The target is an IraD/Gp25-like domain-containing protein from Cellvibrionaceae, and the sequence used here may be just one domain of it. The binder is a 118-residue nanobody (VHH), numbered sequentially along its chain rather than by an antibody scheme.

Target sequence: MQGMNAETGKALNGIEHLKQSIHDILSTPVGTRVMRRSYGSRLMYLLDQPMNAYLIATIQAAVVEALDHYESRIKLNRVVVDNTADGRVDLTIEGFYVPDRRVIRLENITIRPG

Starting nanobody: QVQLVESGGGLVQAGGSLRLSCAASRSVFNLVNMGWYRQAPGKQRELVADILDEGTTRYADSVKGRFTIARDNAKNTAYLQMNSLKPEDTAVYYCNAIQLGSPIEDLWGQGTQVTVSS

Predicted starting complex, target first:
Amino acid sequence: MQGMNAETGKALNGIEHLKQSIHDILSTPVGTRVMRRSYGSRLMYLLDQPMNAYLIATIQAAVVEALDHYESRIKLNRVVVDNTADGRVDLTIEGFYVPDRRVIRLENITIRPG
Amino acid sequence: QVQLVESGGGLVQAGGSLRLSCAASRSVFNLVNMGWYRQAPGKQRELVADILDEGTTRYADSVKGRFTIARDNAKNTAYLQMNSLKPEDTAVYYCNAIQLGSPIEDLWGQGTQVTVSS
Repeated sequence: MQGMNAETGKALNGIEHLKQSIHDILSTPVGTRVMRRSYGSRLMYLLDQPMNAYLIATIQAAVVEALDHYESRIKLNRVVVDNTADGRVDLTIEGFYVPDRRVIRLENITIRPG
Repeated sequence: QVQLVESGGGLVQAGGSLRLSCAASRSVFNLVNMGWYRQAPGKQRELVADILDEGTTRYADSVKGRFTIARDNAKNTAYLQMNSLKPEDTAVYYCNAIQLGSPIEDLWGQGTQVTVSS
């Protein structure tokens, strides 16, 4: 248990921690943190709009802006909007994961009100 | 296509020094990481050192204190100073760089032989 789970847990904890941070940043409407009013993203303000190419590009820009400012463990390469429905957005984020010096693809990042 | 051009290898006595260089063949941007791996005969390629575009370095335990990596972002060039060389450092040294883009490029040099005689 300890050896395999510790090694698996270490790798998963690192990337799990990254996914949790990304989720927190993207789910926090900018201007709503008491001591960090710039923290978060504009993404939550976009989620009630009908999906079209302009909305998708705007979502991608909001994600890039927020993560470039607040999550230094990943150097972003691509943001894919997999789905938008009922105030929800599903993302895939590709980038360079700095602690491990490798390219990663983070799937199933769901951002919703709430 | 971007190529990595390596130089600086050769034969040296134990305790000696060598300096490896690795330059991109043309002007490039978004080289987020540059570094060296090495491969001795019959062994797998292993990390020696790498350096991020903002200057943060990483070293294999076996070379800490003896090797120093640096980069010049304006020239897209990395340098590996290898001091206190040991016969165990004998290997082919491969420069590696990661370039973000569409697609992401994992760039490798052709390798340079480093031979450390006792």

The site on the target comprises Lys75, Leu76, Asn77, Glu94, Phe96, Arg101 and Val103 in strands, and Val98 and Asp100 in a helical segment. Every structure and outcome here is computed rather than measured, with effects on binding read from how the predicted complexes score.

In the starting model, the target's Phe96 is contacted by the nanobody's Val32 and Asn33 (CDR1), Leu52 (CDR2) and Ile98 (CDR3). The target's Arg101 forms a salt bridge with the nanobody's Asp50 and a hydrogen bond with Asn33, and lies against Leu52 and Arg58. The target's Lys75 pairs with Asp53 and Glu54 of CDR2 and touches Val32, while its Asn77 meets Leu100, Gly101 and Ile104 of CDR3. Each step mutates the nanobody and is compared with the reference, the best design so far, which is initially the starting sequence.

Step 1, Asn33Tyr+Asp50Trp, is predicted to bind far worse. The original CDR1 asparagine lies against the target's Phe96 and hydrogen-bonds to its Arg101, while the CDR2 aspartate pairs with that arginine's charge. The variant cannot be placed on the target with confidence, so its contacts are unknown. Removing an acidic partner while adding bulky rings may disrupt this area, but the effects of the two mutations cannot be separated.

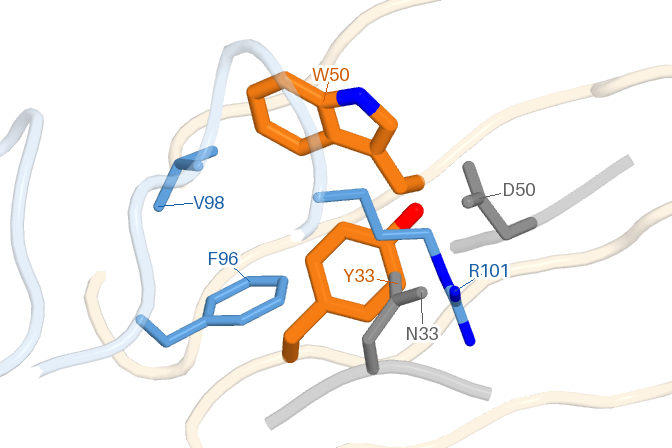
Asn33Tyr+Asp50Trp near the target's Phe96, Val98 and Arg101, with old side chains in gray, new ones in orange and target residues in blue. The close-ups each come from a single predicted structure, whose polar contacts are dashed; the text goes by what most predictions agree on, which may be fewer bonds.

In step 2, Gly101Asn in CDR3, the modelled interaction gets weaker. The glycine's backbone hydrogen-bonds to the target's Asn77, whereas the new asparagine only grazes that residue. A fresh contact between the nanobody's Ile104 and the target's Gly95 does not make up the difference. Glycine permits backbone angles that other residues find costly, and the loop may need that freedom here.

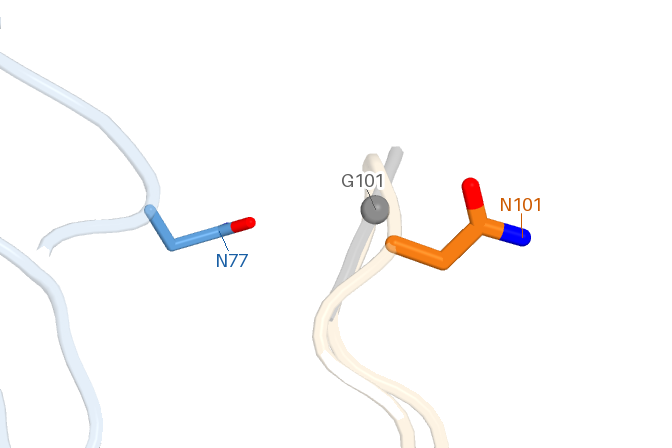
Gly101Asn beside the target's Asn77.

Step 3, Leu52Trp, is strongly deleterious in the prediction. The CDR2 leucine rests against both Phe96 and Arg101 of the target, and with tryptophan no reliable binding arrangement emerges. The indole ring is probably too large for the space, although there is no dependable model to confirm it.

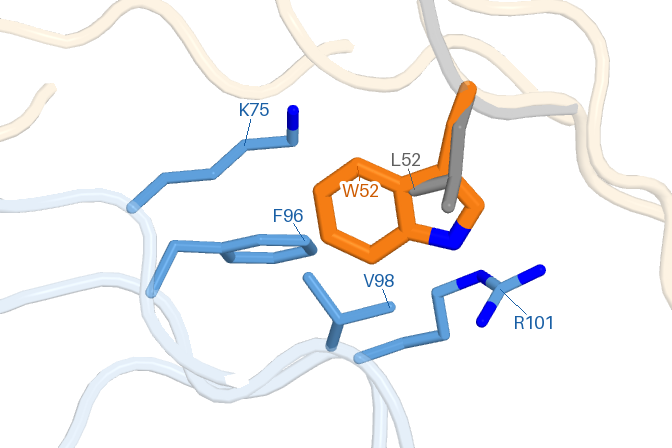
Leu52Trp laid onto the reference's pose, with the target's Lys75, Phe96, Val98 and Arg101.

Step 4, Thr57Pro in CDR2, is superior by the score. Threonine and proline both make only marginal contact with the target's Arg101, but the backbone of the neighbouring nanobody residue, Thr56, now hydrogen-bonds to that arginine. Proline restricts the main chain, so it may help by holding this stretch in a suitable shape. The mutation is carried forward in the new reference.

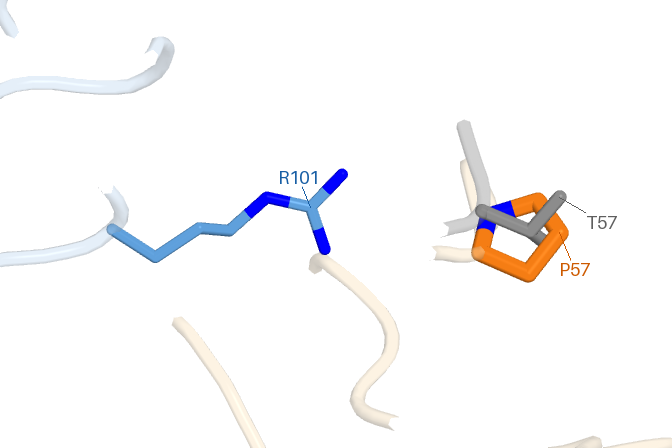
Thr57Pro near the target's Arg101.

Step 5, Leu52Ile+Ile98Val, is predicted to bind worse. In CDR2, isoleucine keeps the leucine's contact with the target's Arg101 but exchanges Phe96 for the target's Val98. In CDR3, the shorter valine still reaches Phe96, and elsewhere the nanobody's Asp53 settles against the target's Lys75. Both mutations conserve hydrophobicity, yet together they seem to leave the phenylalanine ring less well covered. Neither is tested alone.

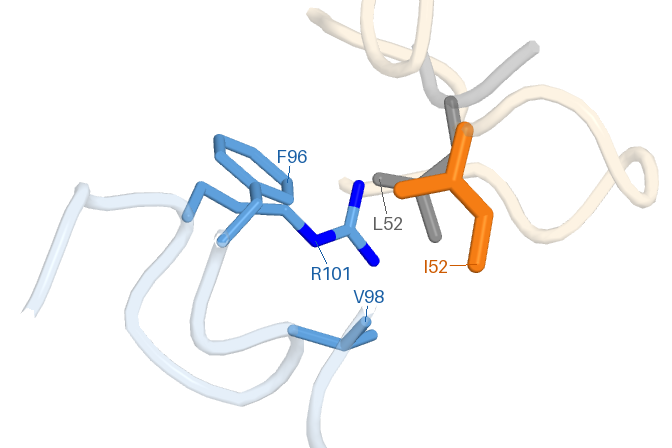
Leu52Ile with the target's Phe96, Val98 and Arg101.

With Arg58Trp+Ile104Lys in step 6, the modelled interaction gets much weaker. Tryptophan in CDR2 preserves the contact with the target's Arg101 and removes a close approach of positive charges, which might seem helpful. However, the CDR3 isoleucine spans the target's Asn77, Glu94 and Val103, and lysine retains only Val103, forming no salt bridge with the glutamate. The backbone hydrogen bond from the nanobody's Thr56 also disappears. Lost CDR3 packing is a plausible cause, but either mutation could contribute.

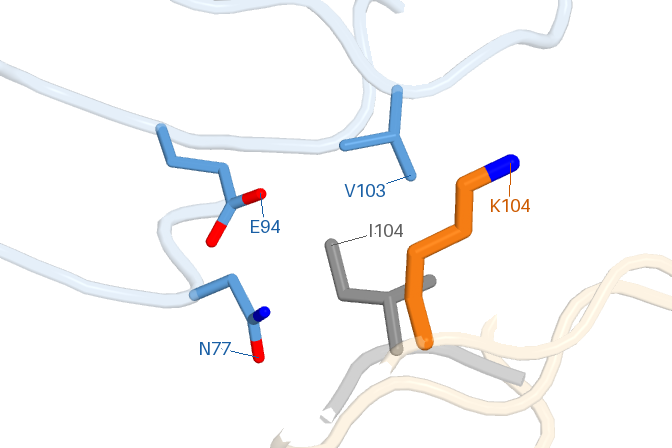
Ile104Lys with the target's Asn77, Glu94 and Val103.

Step 7, Asn33Leu+Thr56Ile, is predicted to be beneficial. In the current reference, Asn33 of CDR1 contacts only the target's Phe96, while leucine lies against both Phe96 and Arg101. A nonpolar side chain should suit an aromatic ring and the hydrocarbon portion of an arginine. At position 56 of CDR2, isoleucine keeps the same backbone hydrogen bond to Arg101. The visible gain is at position 33, though this step cannot apportion the credit. Both mutations join Pro57 in the reference.

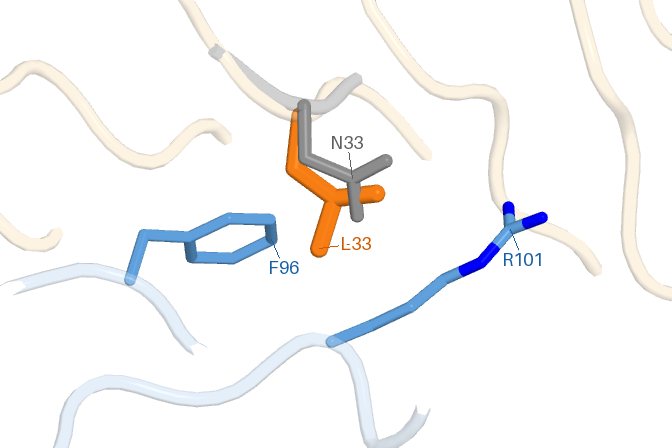
Asn33Leu with the target's Phe96 and Arg101.

Step 8, Ile56Thr+Pro57Thr, is inferior by the score. It restores the original CDR2 while retaining Leu33. Position 56 still hydrogen-bonds through its backbone to the target's Arg101, so that bond does not strictly require the proline, and position 57 remains at the fringe of the interface. What disappears is the salt bridge between the nanobody's Glu54 and the target's Lys75. This suggests that one or both of Ile56 and Pro57 help position the rest of the loop.

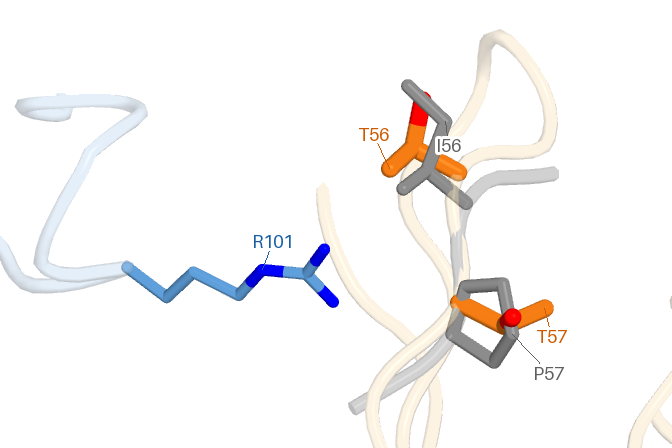
Ile56Thr+Pro57Thr near the target's Arg101.

Step 9, Gly101Asp, is predicted to bind worse. This time the CDR3 backbone keeps its hydrogen bond to the target's Asn77, but the adjacent Leu100 moves off Asn77 and onto the target's Phe96. Since both asparagine and aspartate are unfavourable, neither loss of the hydrogen bond nor added charge is a sufficient explanation. A reading that fits both is that their side chains disturb how the loop sits.

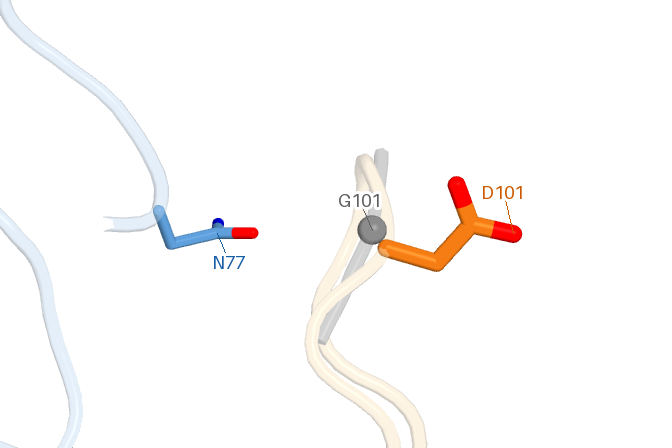
Gly101Asp beside the target's Asn77.

Step 10, Gln99Arg, is predicted to be neutral. Although it lies between the interface residues Ile98 and Leu100 in CDR3, neither glutamine nor arginine engages the target consistently. The added charge apparently finds no partner, and the reference keeps Gln99.

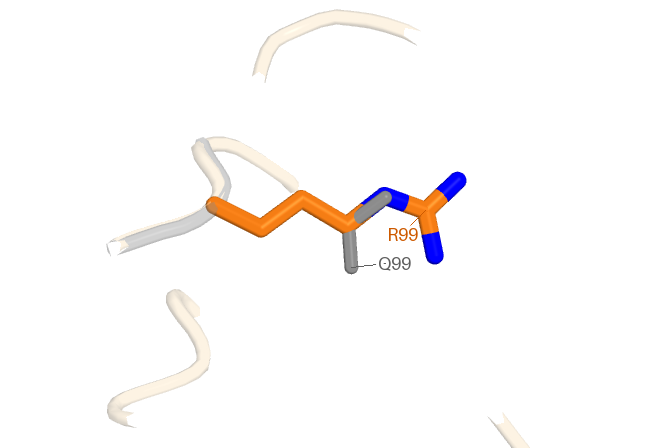
Gln99Arg, with no target residue close enough to be drawn.

For step 11, Phe29Ser, the modelled interaction is essentially unchanged. This CDR1 position makes no lasting contact with the target in either form, which probably explains why a large ring can give way to a small polar group. The mutation is not carried forward.

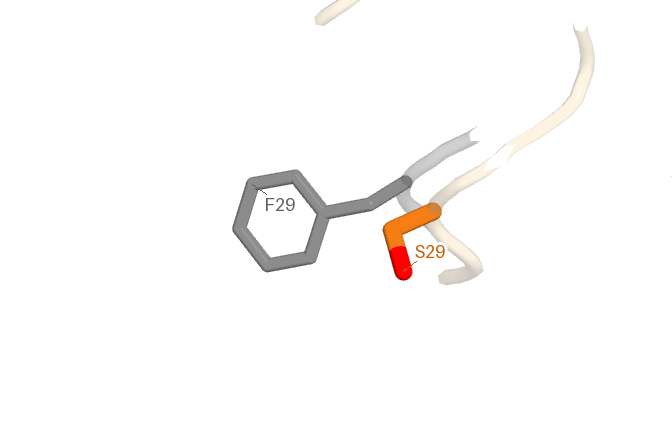
Phe29Ser, with no target residue near enough to show.

Step 12, Leu31Ile, is about level with the reference by the score. Unlike the neighbouring Val32, this CDR1 residue has no persistent partner on the target, and moving the branch point of its side chain creates none. Leu31 stays.

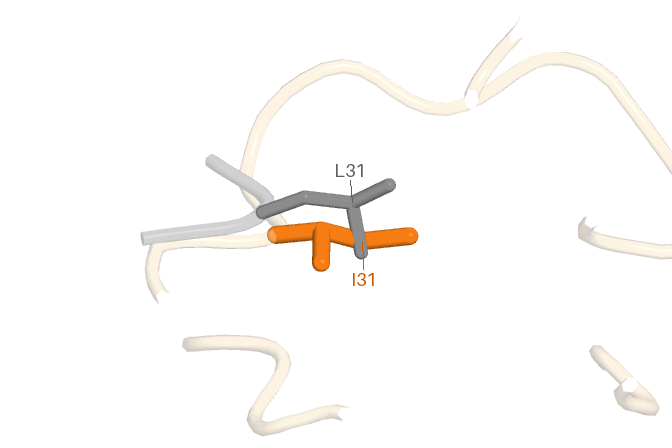
Leu31Ile, with no target residue within drawing range.

Step 13, Leu33Gln, is predicted to be deleterious. Glutamine touches the same target residues as leucine, Phe96 and Arg101, so the difference probably lies in the chemistry of the contact. An amide gives up favourable interactions with water when it is covered, and here it gains no hydrogen bond to the target in return. This single mutation supports a preference for a nonpolar residue at this CDR1 position.

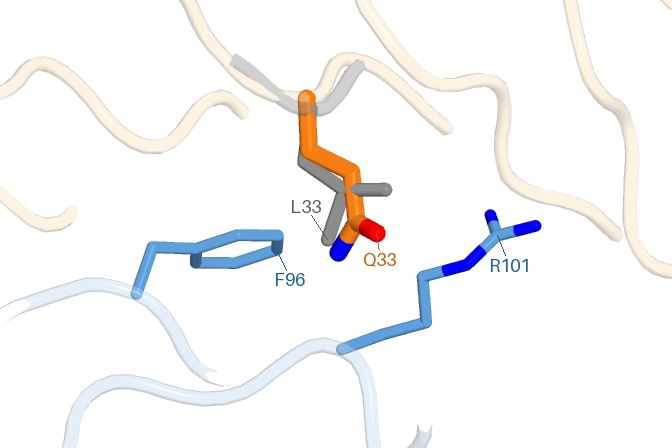
Leu33Gln with the target's Phe96 and Arg101.

Step 14, Leu100Gln, is predicted to bind far worse. The CDR3 leucine lies against the target's Asn77, while glutamine instead contacts Lys75 and hydrogen-bonds to the backbone of the target's Leu76. The nanobody's Ile104 also loses touch with the target's Glu94. The new hydrogen bond appears to be a poor exchange for the original packing of the loop.

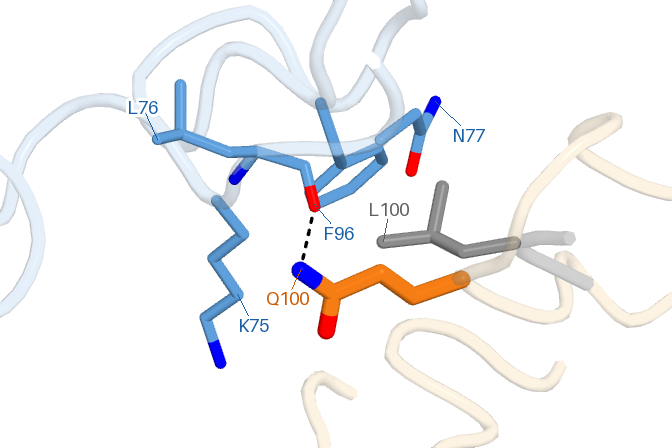
Leu100Gln with the target's Lys75, Leu76, Asn77 and Phe96.

In step 15, Ile56Glu, predicted binding stays about the same. Both residues hydrogen-bond to the target's Arg101 through the CDR2 backbone, and glutamate forms no salt bridge with it. The side chain therefore seems to matter little, which points tentatively to Leu33 in step 7 and Pro57 in step 8 as the more influential residues. The reference retains Ile56.

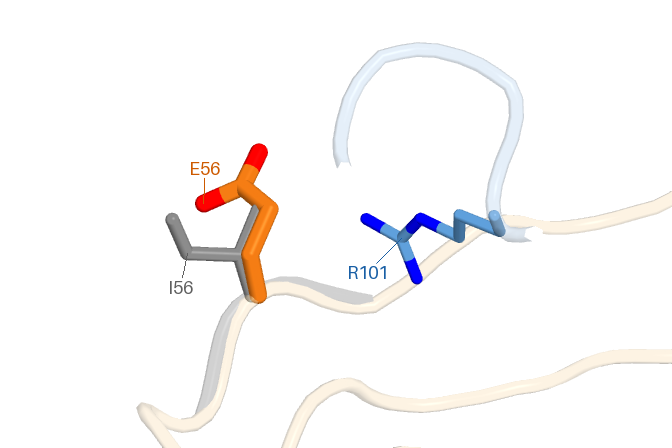
Ile56Glu near the target's Arg101.

Step 16, Leu100Tyr, is far inferior by the score. Tyrosine rests against the target's Asn77 just as leucine does, so the contacts do not explain the drop. Taken with the glutamine result, it suggests that this CDR3 position depends on leucine's particular shape and nonpolar character.

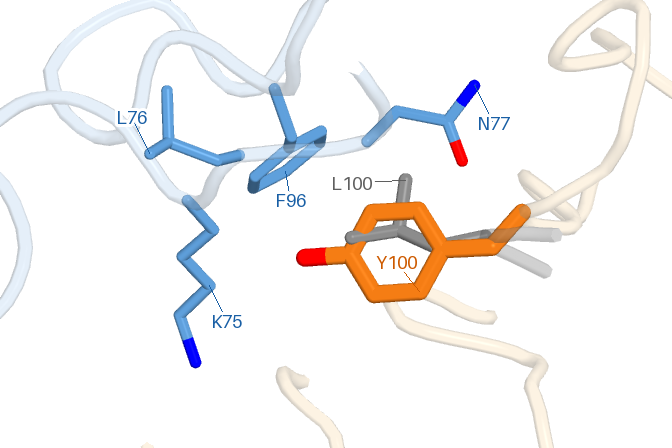
Leu100Tyr with the target's Lys75, Leu76, Asn77 and Phe96.

Step 17, Phe29Ser+Asp106Leu, is predicted to be neutral. Position 29 in CDR1 again has no stable contact with the target. In CDR3, Asp106 has none either, and leucine only brushes the target's Val103, apparently too lightly to matter. Neither mutation is kept.

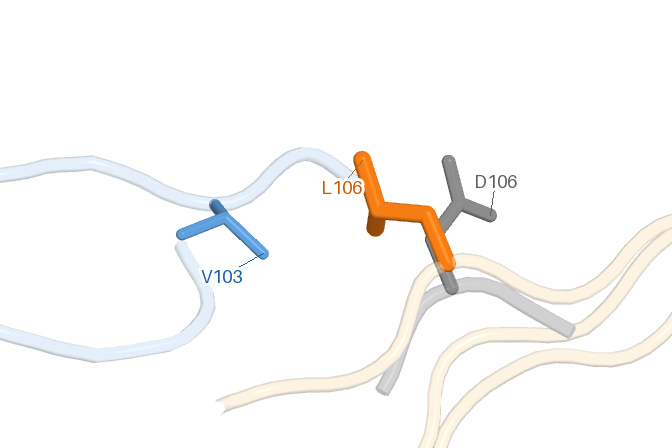
Asp106Leu near the target's Val103.

The best design overall is the reference established in step 7, carrying Asn33Leu+Thr56Ile+Thr57Pro. It is predicted to bind better than the starting nanobody, with moderate confidence in the modelled interface.

Final nanobody: QVQLVESGGGLVQAGGSLRLSCAASRSVFNLVLMGWYRQAPGKQRELVADILDEGIPRYADSVKGRFTIARDNAKNTAYLQMNSLKPEDTAVYYCNAIQLGSPIEDLWGQGTQVTVSS

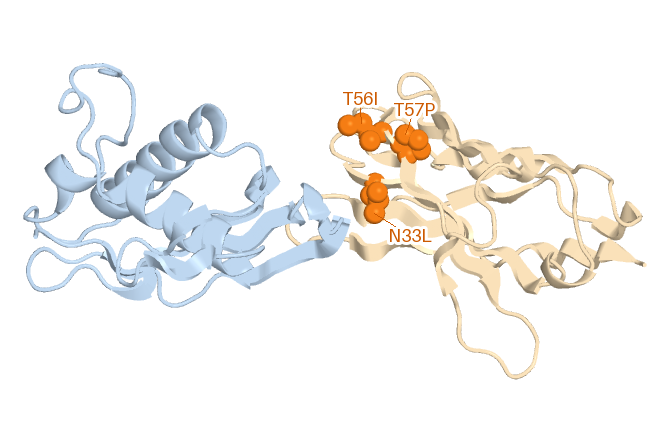
The final complex, with the target in pale blue, the nanobody in pale orange and the side chains that differ from the start as orange spheres.

Around the target's Phe96, the predictions favor medium-sized aliphatic side chains, supplied by the nanobody's Val32, Leu33, Leu52 and Ile98. The two leucines also lie against the target's Arg101. Glutamine at position 33, tryptophan at 52 and even the conservative Leu52Ile+Ile98Val pair are disfavored.

The target's basic residues are matched by acids in CDR2, with Asp50 facing Arg101 and Asp53 and Glu54 facing Lys75. These pairings persist in the best model, although none is tested in isolation. Proline is favored at nanobody position 57, probably for loop shape, while position 56 binds through its backbone and accepts isoleucine or glutamate. The nanobody's Arg58 sits close to the like-charged Arg101, but its only replacement comes in an unfavorable pair, so the value of changing it remains open.

Around the target's Asn77, the predictions favor leaving CDR3 as it is: leucine at position 100, glycine at 101 and, less certainly, isoleucine at 104, which also reaches the target's Glu94 and Val103. Glutamine or tyrosine at 100 and asparagine or aspartate at 101 are best avoided. Nanobody positions 29, 31, 99 and 106 tolerate the substitutions tried without a predicted gain. Overall, the models favor closely fitting aliphatic side chains flanked by acidic partners, and disfavor bulky rings or polar replacements at those packed positions.